# Substitutions in a minibinder against gamma-glutamylaminecyclotransferase

The target was gamma-glutamylaminecyclotransferase.

Target sequence: MALVFVYGTLKRGQPNHKVLLDSANGSAAFRGRGRTAEPFPLVIAGEHNIPWLLHLPGRGHRVAGEIYRVDEQMLRFLDDFEGCPHMYQRTVVPVEVLTWEGEGSPGDRVQCFVYSTATSPPEWAHLPHHESYDAEGPHGLRYNPRENR

Starting binder sequence: SLSPEERERKRAELLEILRDYYVSLQKAIARVREDKGAGSESAKETIELMQDRFEWFVDLVMQQIAGL

This is the structural model for those sequences.
Amino acid sequence: MALVFVYGTLKRGQPNHKVLLDSANGSAAFRGRGRTAEPFPLVIAGEHNIPWLLHLPGRGHRVAGEIYRVDEQMLRFLDDFEGCPHMYQRTVVPVEVLTWEGEGSPGDRVQCFVYSTATSPPEWAHLPHHESYDAEGPHGLRYNPRENR
Amino acid sequence: SLSPEERERKRAELLEILRDYYVSLQKAIARVREDKGAGSESAKETIELMQDRFEWFVDLVMQQIAGL
Repeated sequence: MALVFVYGTLKRGQPNHKVLLDSANGSAAFRGRGRTAEPFPLVIAGEHNIPWLLHLPGRGHRVAGEIYRVDEQMLRFLDDFEGCPHMYQRTVVPVEVLTWEGEGSPGDRVQCFVYSTATSPPEWAHLPHHESYDAEGPHGLRYNPRENR
Repeated sequence: SLSPEERERKRAELLEILRDYYVSLQKAIARVREDKGAGSESAKETIELMQDRFEWFVDLVMQQIAGL
């Protein structure tokens, strides 16, 4: 079992959350909400307006997200789903717990896998940095998985 | 700024990453079909989402190549 921190389209209420709920992909159990202990740039970029966490620790904001406990099957599926290691890379980062549904206290730090990218265009680091993501958010850049088919 | 030789090397590296991802994507698709059933609606839906992510990455790589 492993902890995964999700900050984008995999969060509850977001477009791809359903892959965490599908038992054919493995198991995932919600454990809490948190923020990254270090800042990272979270940007909305590309033609499809998707959230990207840039692997530039120390820049941007402490990013808000959700913590899930997953089995090995789900972790393998998520690696495939996130295009690892090509599109995203899976790393371990400390996450400060804000709410927790287990044995633990808010304010604790837990080590989570996170999917971030080191292969983004350099100019993306200068896009607006967000603290959190919502596909229906006020940024005016709607998530766009299959535009103009 | 990069020399012509450095630009060509960078382009080749980026294109190789695309080829490797495409190969990995085909393997991931095969795993989804095996795990969910090849003709199932769940497999088709999952595969479409994976193909969308690959298309996002193609756009990202082509943008980087255009900037060389």

All structures, and all gains, losses and neutral effects, were computed rather than measured.

## 1. Gln51Trp

The starting binder, the first template, was altered by Gln51Trp, at a helix 2 residue that grazed target Arg146. Its predicted grip stayed about the same, and the template was kept. Tryptophan likewise only brushed Arg146, suggesting that extra bulk had little to engage here.

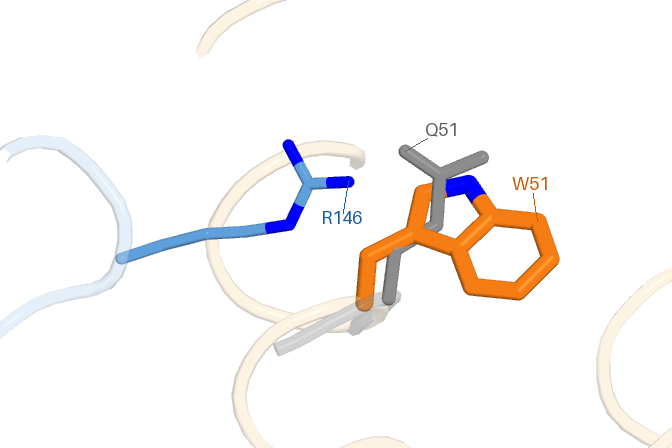
Gln51Trp beside target Arg146, with the old side chain gray, the new one orange and the target residue blue. The close-ups each come from a single predicted structure, whose polar contacts are dashed; the discussion ignores those that don't recur across predictions.

## 2. Arg31Tyr, Phe57Ile and Gln64Ala

Binder Arg31 formed a salt bridge with target Asp80, Phe57 rested on target His86 and Met87, and Gln64 hydrogen-bonded to the target's Thr119 backbone. When the binder took on Arg31Tyr, Phe57Ile and Gln64Ala, its predicted engagement was severely impaired. No reliable bound arrangement emerged, and no single substitution could be blamed.

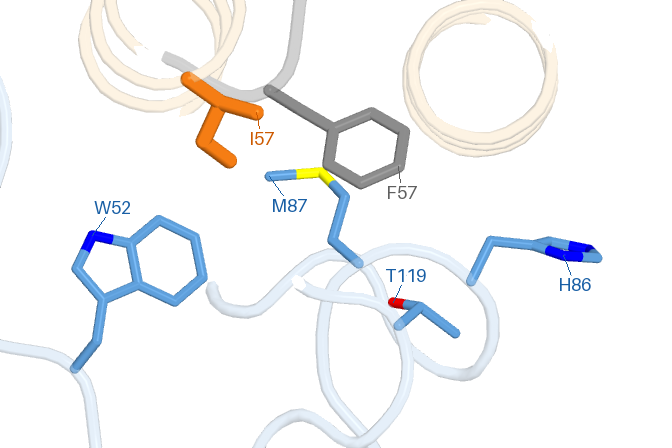
Phe57Ile near target Trp52, His86, Met87 and Thr119.

## 3. Leu60Met

Leu60, in binder helix 2, lay against target Trp52, Thr119, Ser120, Pro121 and Trp124. Leu60Met was favorable for predicted binding, and the mutant became the template. Methionine touched the same residues, so its flexible, unbranched chain may simply have fitted this largely nonpolar patch better.

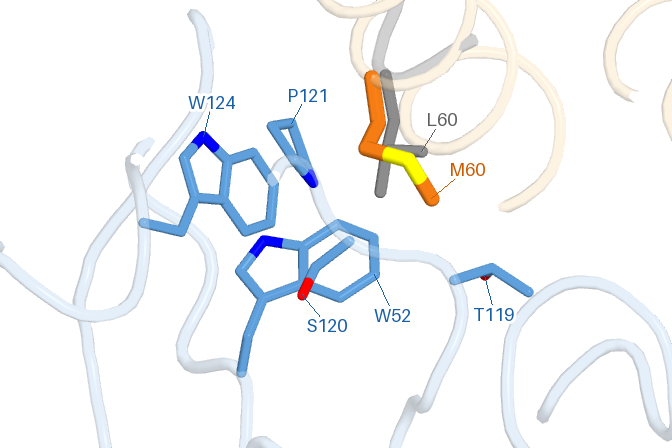
Leu60Met among target Trp52, Thr119, Ser120, Pro121 and Trp124.

## 4. Tyr21Trp

Tyr21, in binder helix 1, covered target loop residues Gly83, His86 and Met87. With Tyr21Trp, the binder was expected to bind far less avidly. Tryptophan kept these neighbors, while binder Met50 left target Phe77, as it had in the neutral first mutant. The contacts did not explain the drop, although the larger ring may have fitted poorly.

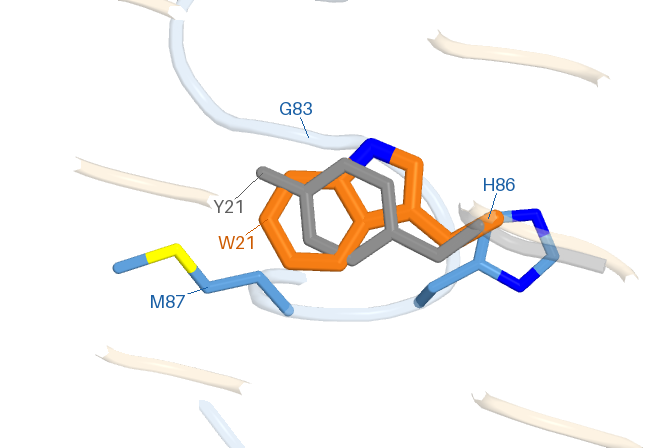
Tyr21Trp beside target Gly83, His86 and Met87.

## 5. Leu49Phe

The binder was altered by Leu49Phe, where helix 2 leaned on target Phe81. Its modelled grip was thereby loosened. Phenylalanine still met Phe81 but gained no partner, suggesting that leucine's shape suited the site better than a larger, rigid ring.

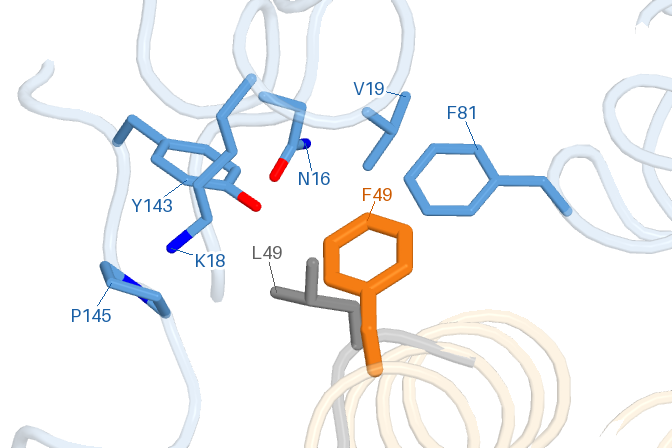
Leu49Phe with target Asn16, Lys18, Val19, Phe81, Tyr143 and Pro145.

## 6. Ser24Gln and Thr46Leu

Binder Ser24 hydrogen-bonded to target His86 from helix 1, and Thr46 touched target Phe77 from helix 2. Once the binder carried Ser24Gln and Thr46Leu, its computed engagement was impaired. Gln24 added a hydrogen bond to the target's Cys84 backbone, and Leu46 also reached target Phe81. However, binder Ser42 and Glu45 lost polar links to target Asp22 and Lys18, respectively, perhaps because the larger side chains shifted the helices.

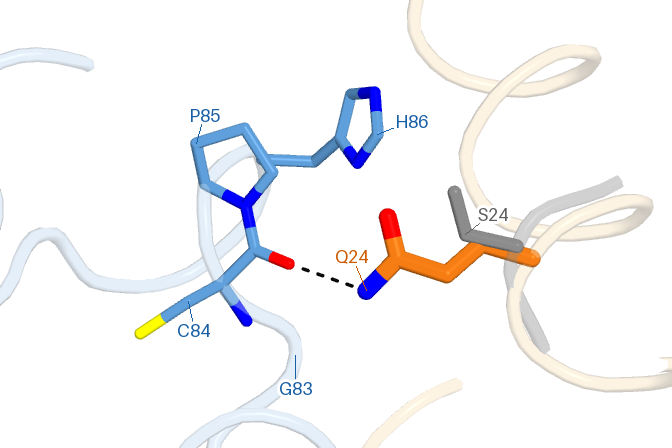
Ser24Gln beside target Gly83, Cys84, Pro85 and His86.

## 7. Arg31Met

Arg31, in binder helix 1, paired with the negative charge of target Asp80. Arg31Met was unfavorable for predicted binding. The uncharged methionine found no lasting contact with the target, implying that the salt bridge had been useful.

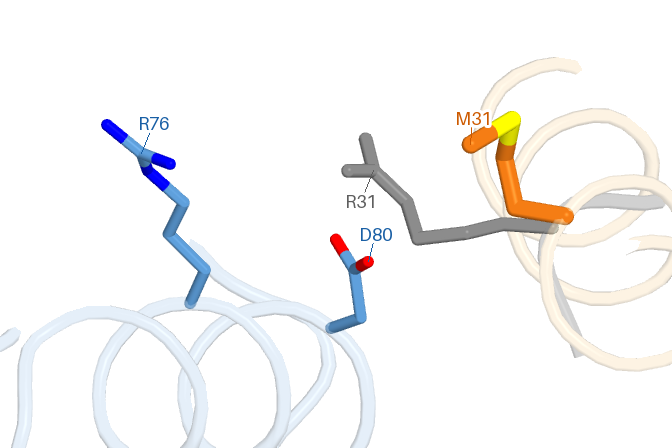
Arg31Met near target Arg76 and Asp80.

## 8. Ala28Gly, Phe57Asn and Gln63Met

Binder Ala28 touched target Asp80, Phe57 lay on target His86 and Met87, and Gln63 skimmed target Glu123 and Trp124. With Ala28Gly, Phe57Asn and Gln63Met, the binder was predicted to bind much as before, leaving the template unchanged. Gly28 scarcely reached Asp80 and Asn57 retained only Met87, whereas Met63 settled against Trp124. Gains and losses may have cancelled.

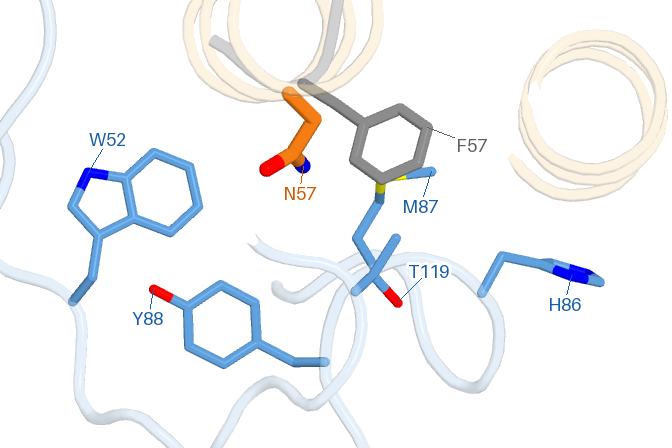
Phe57Asn with target Trp52, His86, Met87, Tyr88 and Thr119.

## 9. Leu49Ala, Arg53Phe and Phe57Leu

Binder helix 2 was altered by Leu49Ala, Arg53Phe and Phe57Leu. Leu49 had touched target Phe81, Arg53 had bonded to that residue's backbone and paired with target Glu82, and Phe57 had covered target His86 and Met87. The predicted grip was greatly loosened, and the mutant could not be placed with confidence. Losing packing and polar bonds together was a plausible cause.

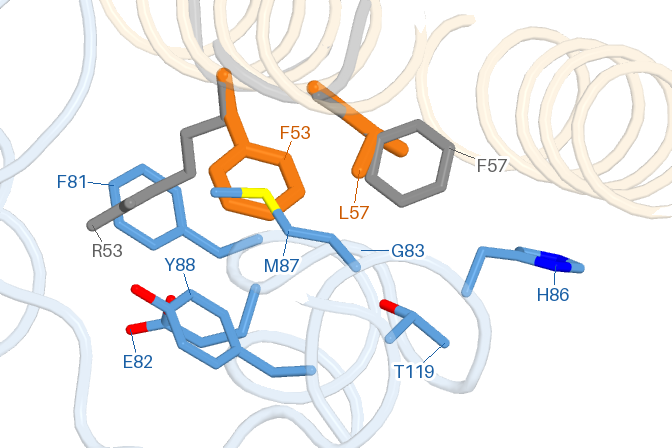
Arg53Phe and Phe57Leu, overlaid on the template's pose, near target Phe81, Glu82, His86 and Met87.

## 10. Arg53Lys, Trp56Tyr and Phe57Tyr

Binder Arg53 and Phe57, with the contacts just described, flanked Trp56, which met target His48, Ile50, Met87 and Tyr143. When the binder took on Arg53Lys, Trp56Tyr and Phe57Tyr, its modelled engagement was roughly preserved, and the template stood. Lys53 kept the salt bridge to target Glu82 but lacked the backbone bond, Tyr56 hydrogen-bonded to Tyr143, and Tyr57 kept phenylalanine's partners. Conserving the charge and rings probably limited the effect.

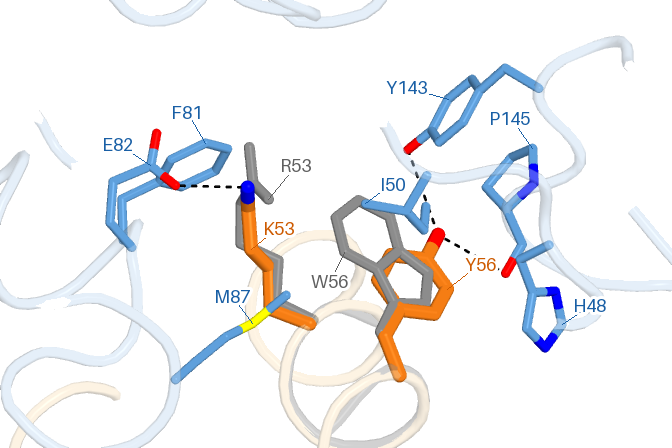
Trp56Tyr and Arg53Lys with target His48, Ile50, Phe81, Glu82, Met87 and Tyr143.

## 11. Arg53Asn and Trp56Phe

Binder Arg53 engaged target Phe81, Glu82 and Met87, while Trp56 lay against target His48, Ile50, Met87 and Tyr143. Arg53Asn with Trp56Phe was favorable for computed binding, and both joined Leu60Met in the template. Asn53 gave up the salt bridge but kept the hydrogen bond to the Phe81 backbone. Phe56 exchanged Tyr143 for target Pro145, and binder Glu48 gained a salt bridge to target Arg146. The smaller pair may have let helix 2 sit closer, though their effects were not separated.

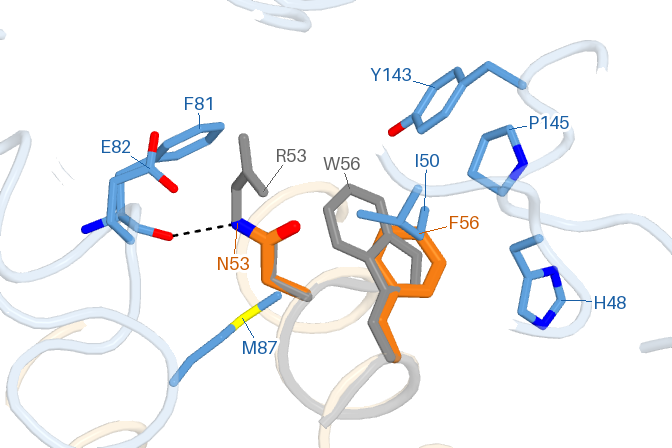
Trp56Phe and Arg53Asn with target His48, Ile50, Phe81, Glu82, Met87, Tyr143 and Pro145.

## 12. Ala28Val and Asn53Leu

Binder Ala28 sat against target Asp80, and Asn53 bonded to the target's Phe81 backbone. With Ala28Val and Asn53Leu, the binder was expected to bind much less avidly. It adopted a different pose in which neither new residue made a stable contact. Crowding by valine or leucine's inability to form the hydrogen bond could have been responsible.

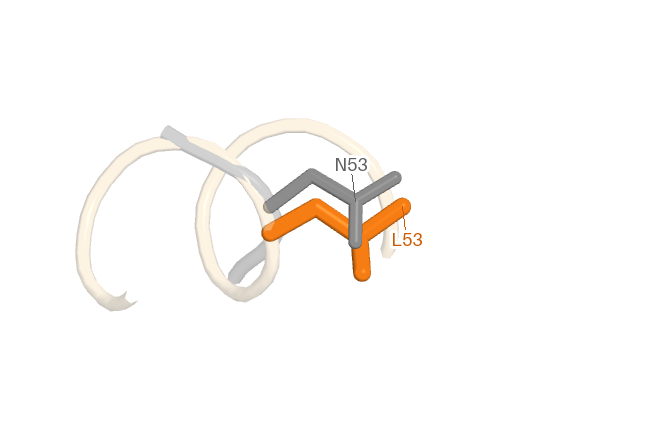
Asn53Leu, with the template overlaid on the new pose and no target residue near enough to draw.

## 13. Lys36Met, Thr46Asp and Asp52Ile

The binder was altered by Lys36Met, Thr46Asp and Asp52Ile. Lys36 had formed a salt bridge with target Asp22, Thr46 had touched target Phe77, and Asp52 had paired with target Arg146 and Arg149. The computed grip was sharply loosened, leaving no dependable pose. Placing a charge against Phe77 while removing salt bridges may have been too costly.

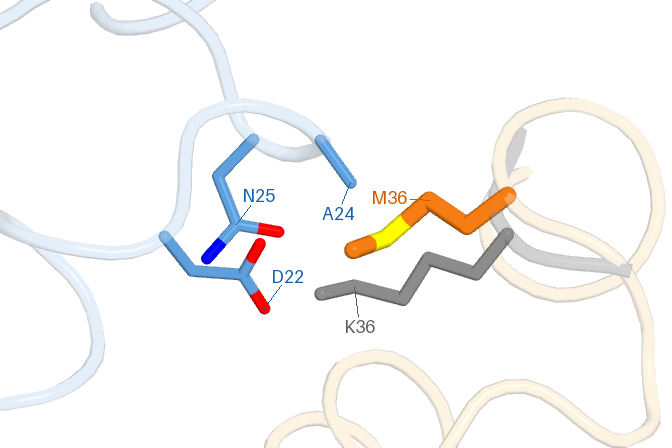
Lys36Met, overlaid on the template's pose, near target Asp22, Ala24 and Asn25.

## 14. Tyr21Trp, Ser42Thr and Gln64Lys

Binder Tyr21 covered target Gly83, His86 and Met87, while Ser42 and Gln64 hydrogen-bonded to the target's Asp22 and Thr119 backbone, respectively. When the binder acquired Tyr21Trp, Ser42Thr and Gln64Lys, its predicted engagement was greatly impaired. Trp21 and Lys64 kept the earlier partners, but Thr42 only grazed Asp22. Tyr21Trp was the likeliest cause, having produced a large drop alone.

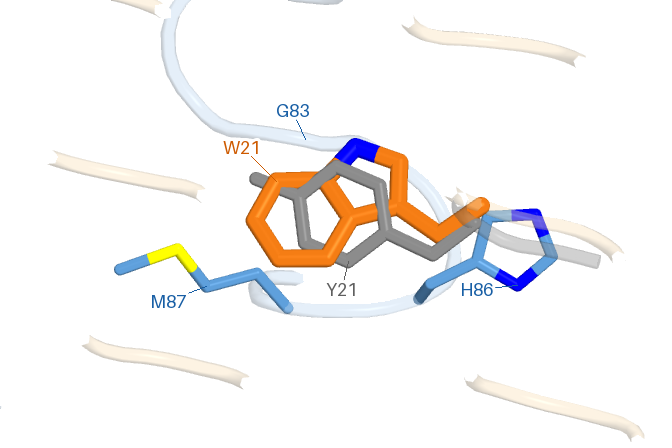
Tyr21Trp against target Gly83, His86 and Met87.

## 15. Ala28Arg, Asp52Glu and Phe56Leu

Binder Ala28 touched target Asp80, Asp52 paired with target Arg146 and Arg149, and Phe56 met target His48, Ile50, Met87 and Pro145. Together, Ala28Arg, Asp52Glu and Phe56Leu were strongly unfavorable for modelled binding. Arg28 gained a salt bridge to Asp80, but Glu52 bridged only to Arg149, Leu56 missed Pro145, and binder Met50 left target Phe81. The new polar contacts apparently could not offset such losses.

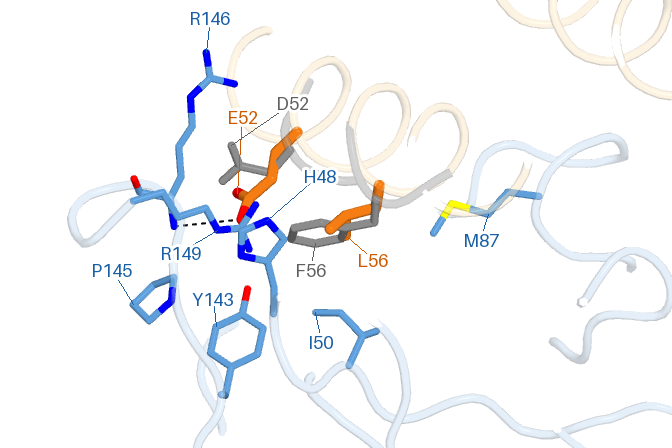
Phe56Leu and Asp52Glu with target His48, Ile50, Met87, Pro145, Arg146 and Arg149.

## 16. Gln63Glu

Gln63, near the end of binder helix 2, lightly contacted target Glu123 and Trp124. With Gln63Glu, the binder was predicted to bind about as before, and the template was retained. Glutamate hydrogen-bonded to Trp124, a gain possibly offset by repulsion from Glu123.

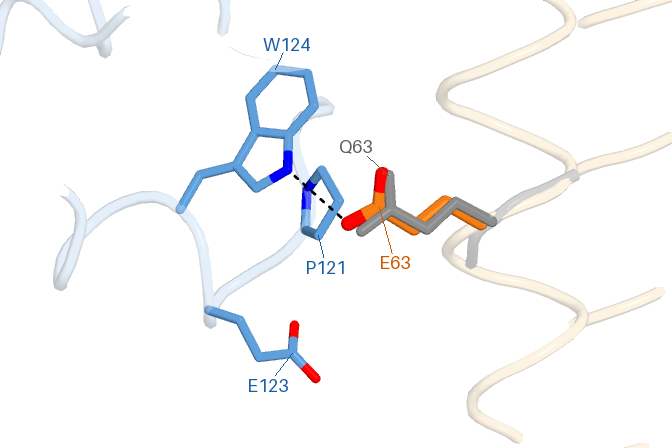
Gln63Glu near target Pro121, Glu123 and Trp124.

## 17. Thr46Leu and Phe56Ile

The binder was altered by Thr46Leu, facing target Phe77, and Phe56Ile, facing target His48, Ile50, Met87 and Pro145. Its predicted grip was greatly loosened. Leu46 added target Asp80, Ile56 traded Pro145 for target Trp52, and binder Ser42 lost its bond to target Asp22, as in the earlier Thr46Leu mutant. Bulk at position 46 and the missing ring at 56 may both have contributed.

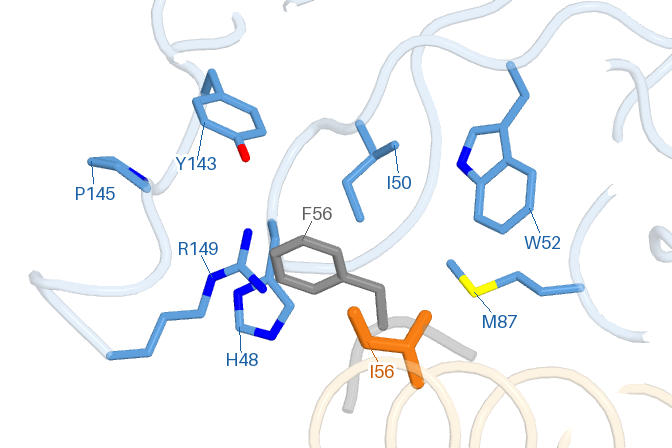
Phe56Ile with target His48, Ile50, Trp52, Met87 and Pro145.

## 18. Asp35Ala, Lys36Ala and Gln64Met

In binder helix 1, Asp35 brushed target Ala24, and Lys36 engaged target Asp22, Ala24 and Asn25. Binder Gln64 bonded to the target's Thr119 backbone and touched its Pro121. Together, Asp35Ala, Lys36Ala and Gln64Met were favorable for predicted binding and were carried forward. The alanines made only glancing contacts, while Met64 lay along target Thr119, Ser120 and Pro121, and binder Val32 reached target Phe77. Added packing may have outweighed the lost polar bonds, but no substitution was tested alone.

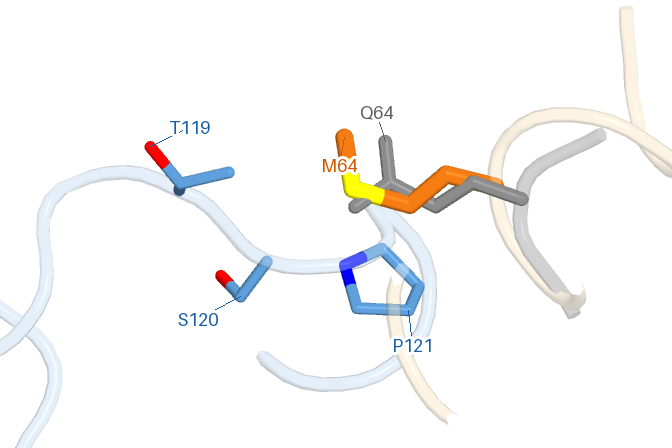
Gln64Met beside target Thr119, Ser120 and Pro121.

## Final design and target preferences

The best design combined Asp35Ala, Lys36Ala, Arg53Asn, Trp56Phe, Leu60Met and Gln64Met. It was predicted to bind far better than the starting binder, with a confidently modelled interface.

Final sequence: SLSPEERERKRAELLEILRDYYVSLQKAIARVREAAGAGSESAKETIELMQDNFEFFVDMVMQMIAGL

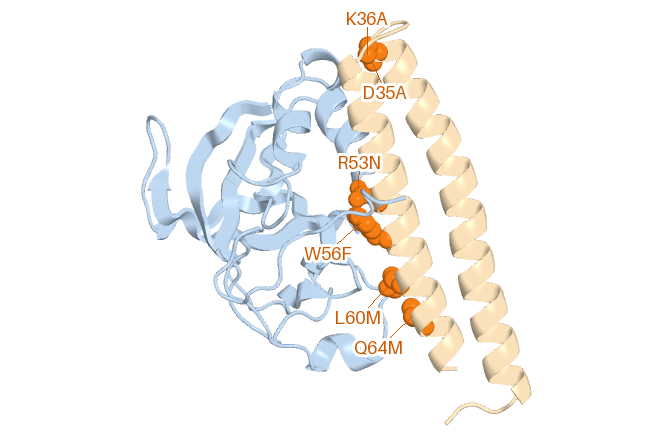
The final complex, with the target pale blue, the binder pale orange and the substituted side chains as orange spheres.

The predictions favored a mostly nonpolar face on binder helix 2: leucine at 49 and methionine at 50 against target Phe81, an aromatic ring at 56 against target His48 and Ile50, and methionines at 60 and 64 along the target's Thr119 to Pro121 loop. Within that face, they favored a polar residue at 53, with asparagine bonding to the Phe81 backbone in the best design. Acidic binder residues at 52 and 55 complemented target Arg149 and Arg146. On helix 1, the predictions favored tyrosine at 21 against target His86 and Met87, and arginine at 31 opposite target Asp80. Binder positions 51 and 63 tolerated the changes tried, and the Lys36 salt bridge was dispensable in the final combination.

The predictions argued directly against tryptophan at binder position 21, methionine at 31 and phenylalanine at 49. Less certainly, because these appeared only in combinations, they disfavored residues larger than alanine at 28, leucine or aspartate at 46, nonpolar residues at 53, and leucine or isoleucine at 56 or 57.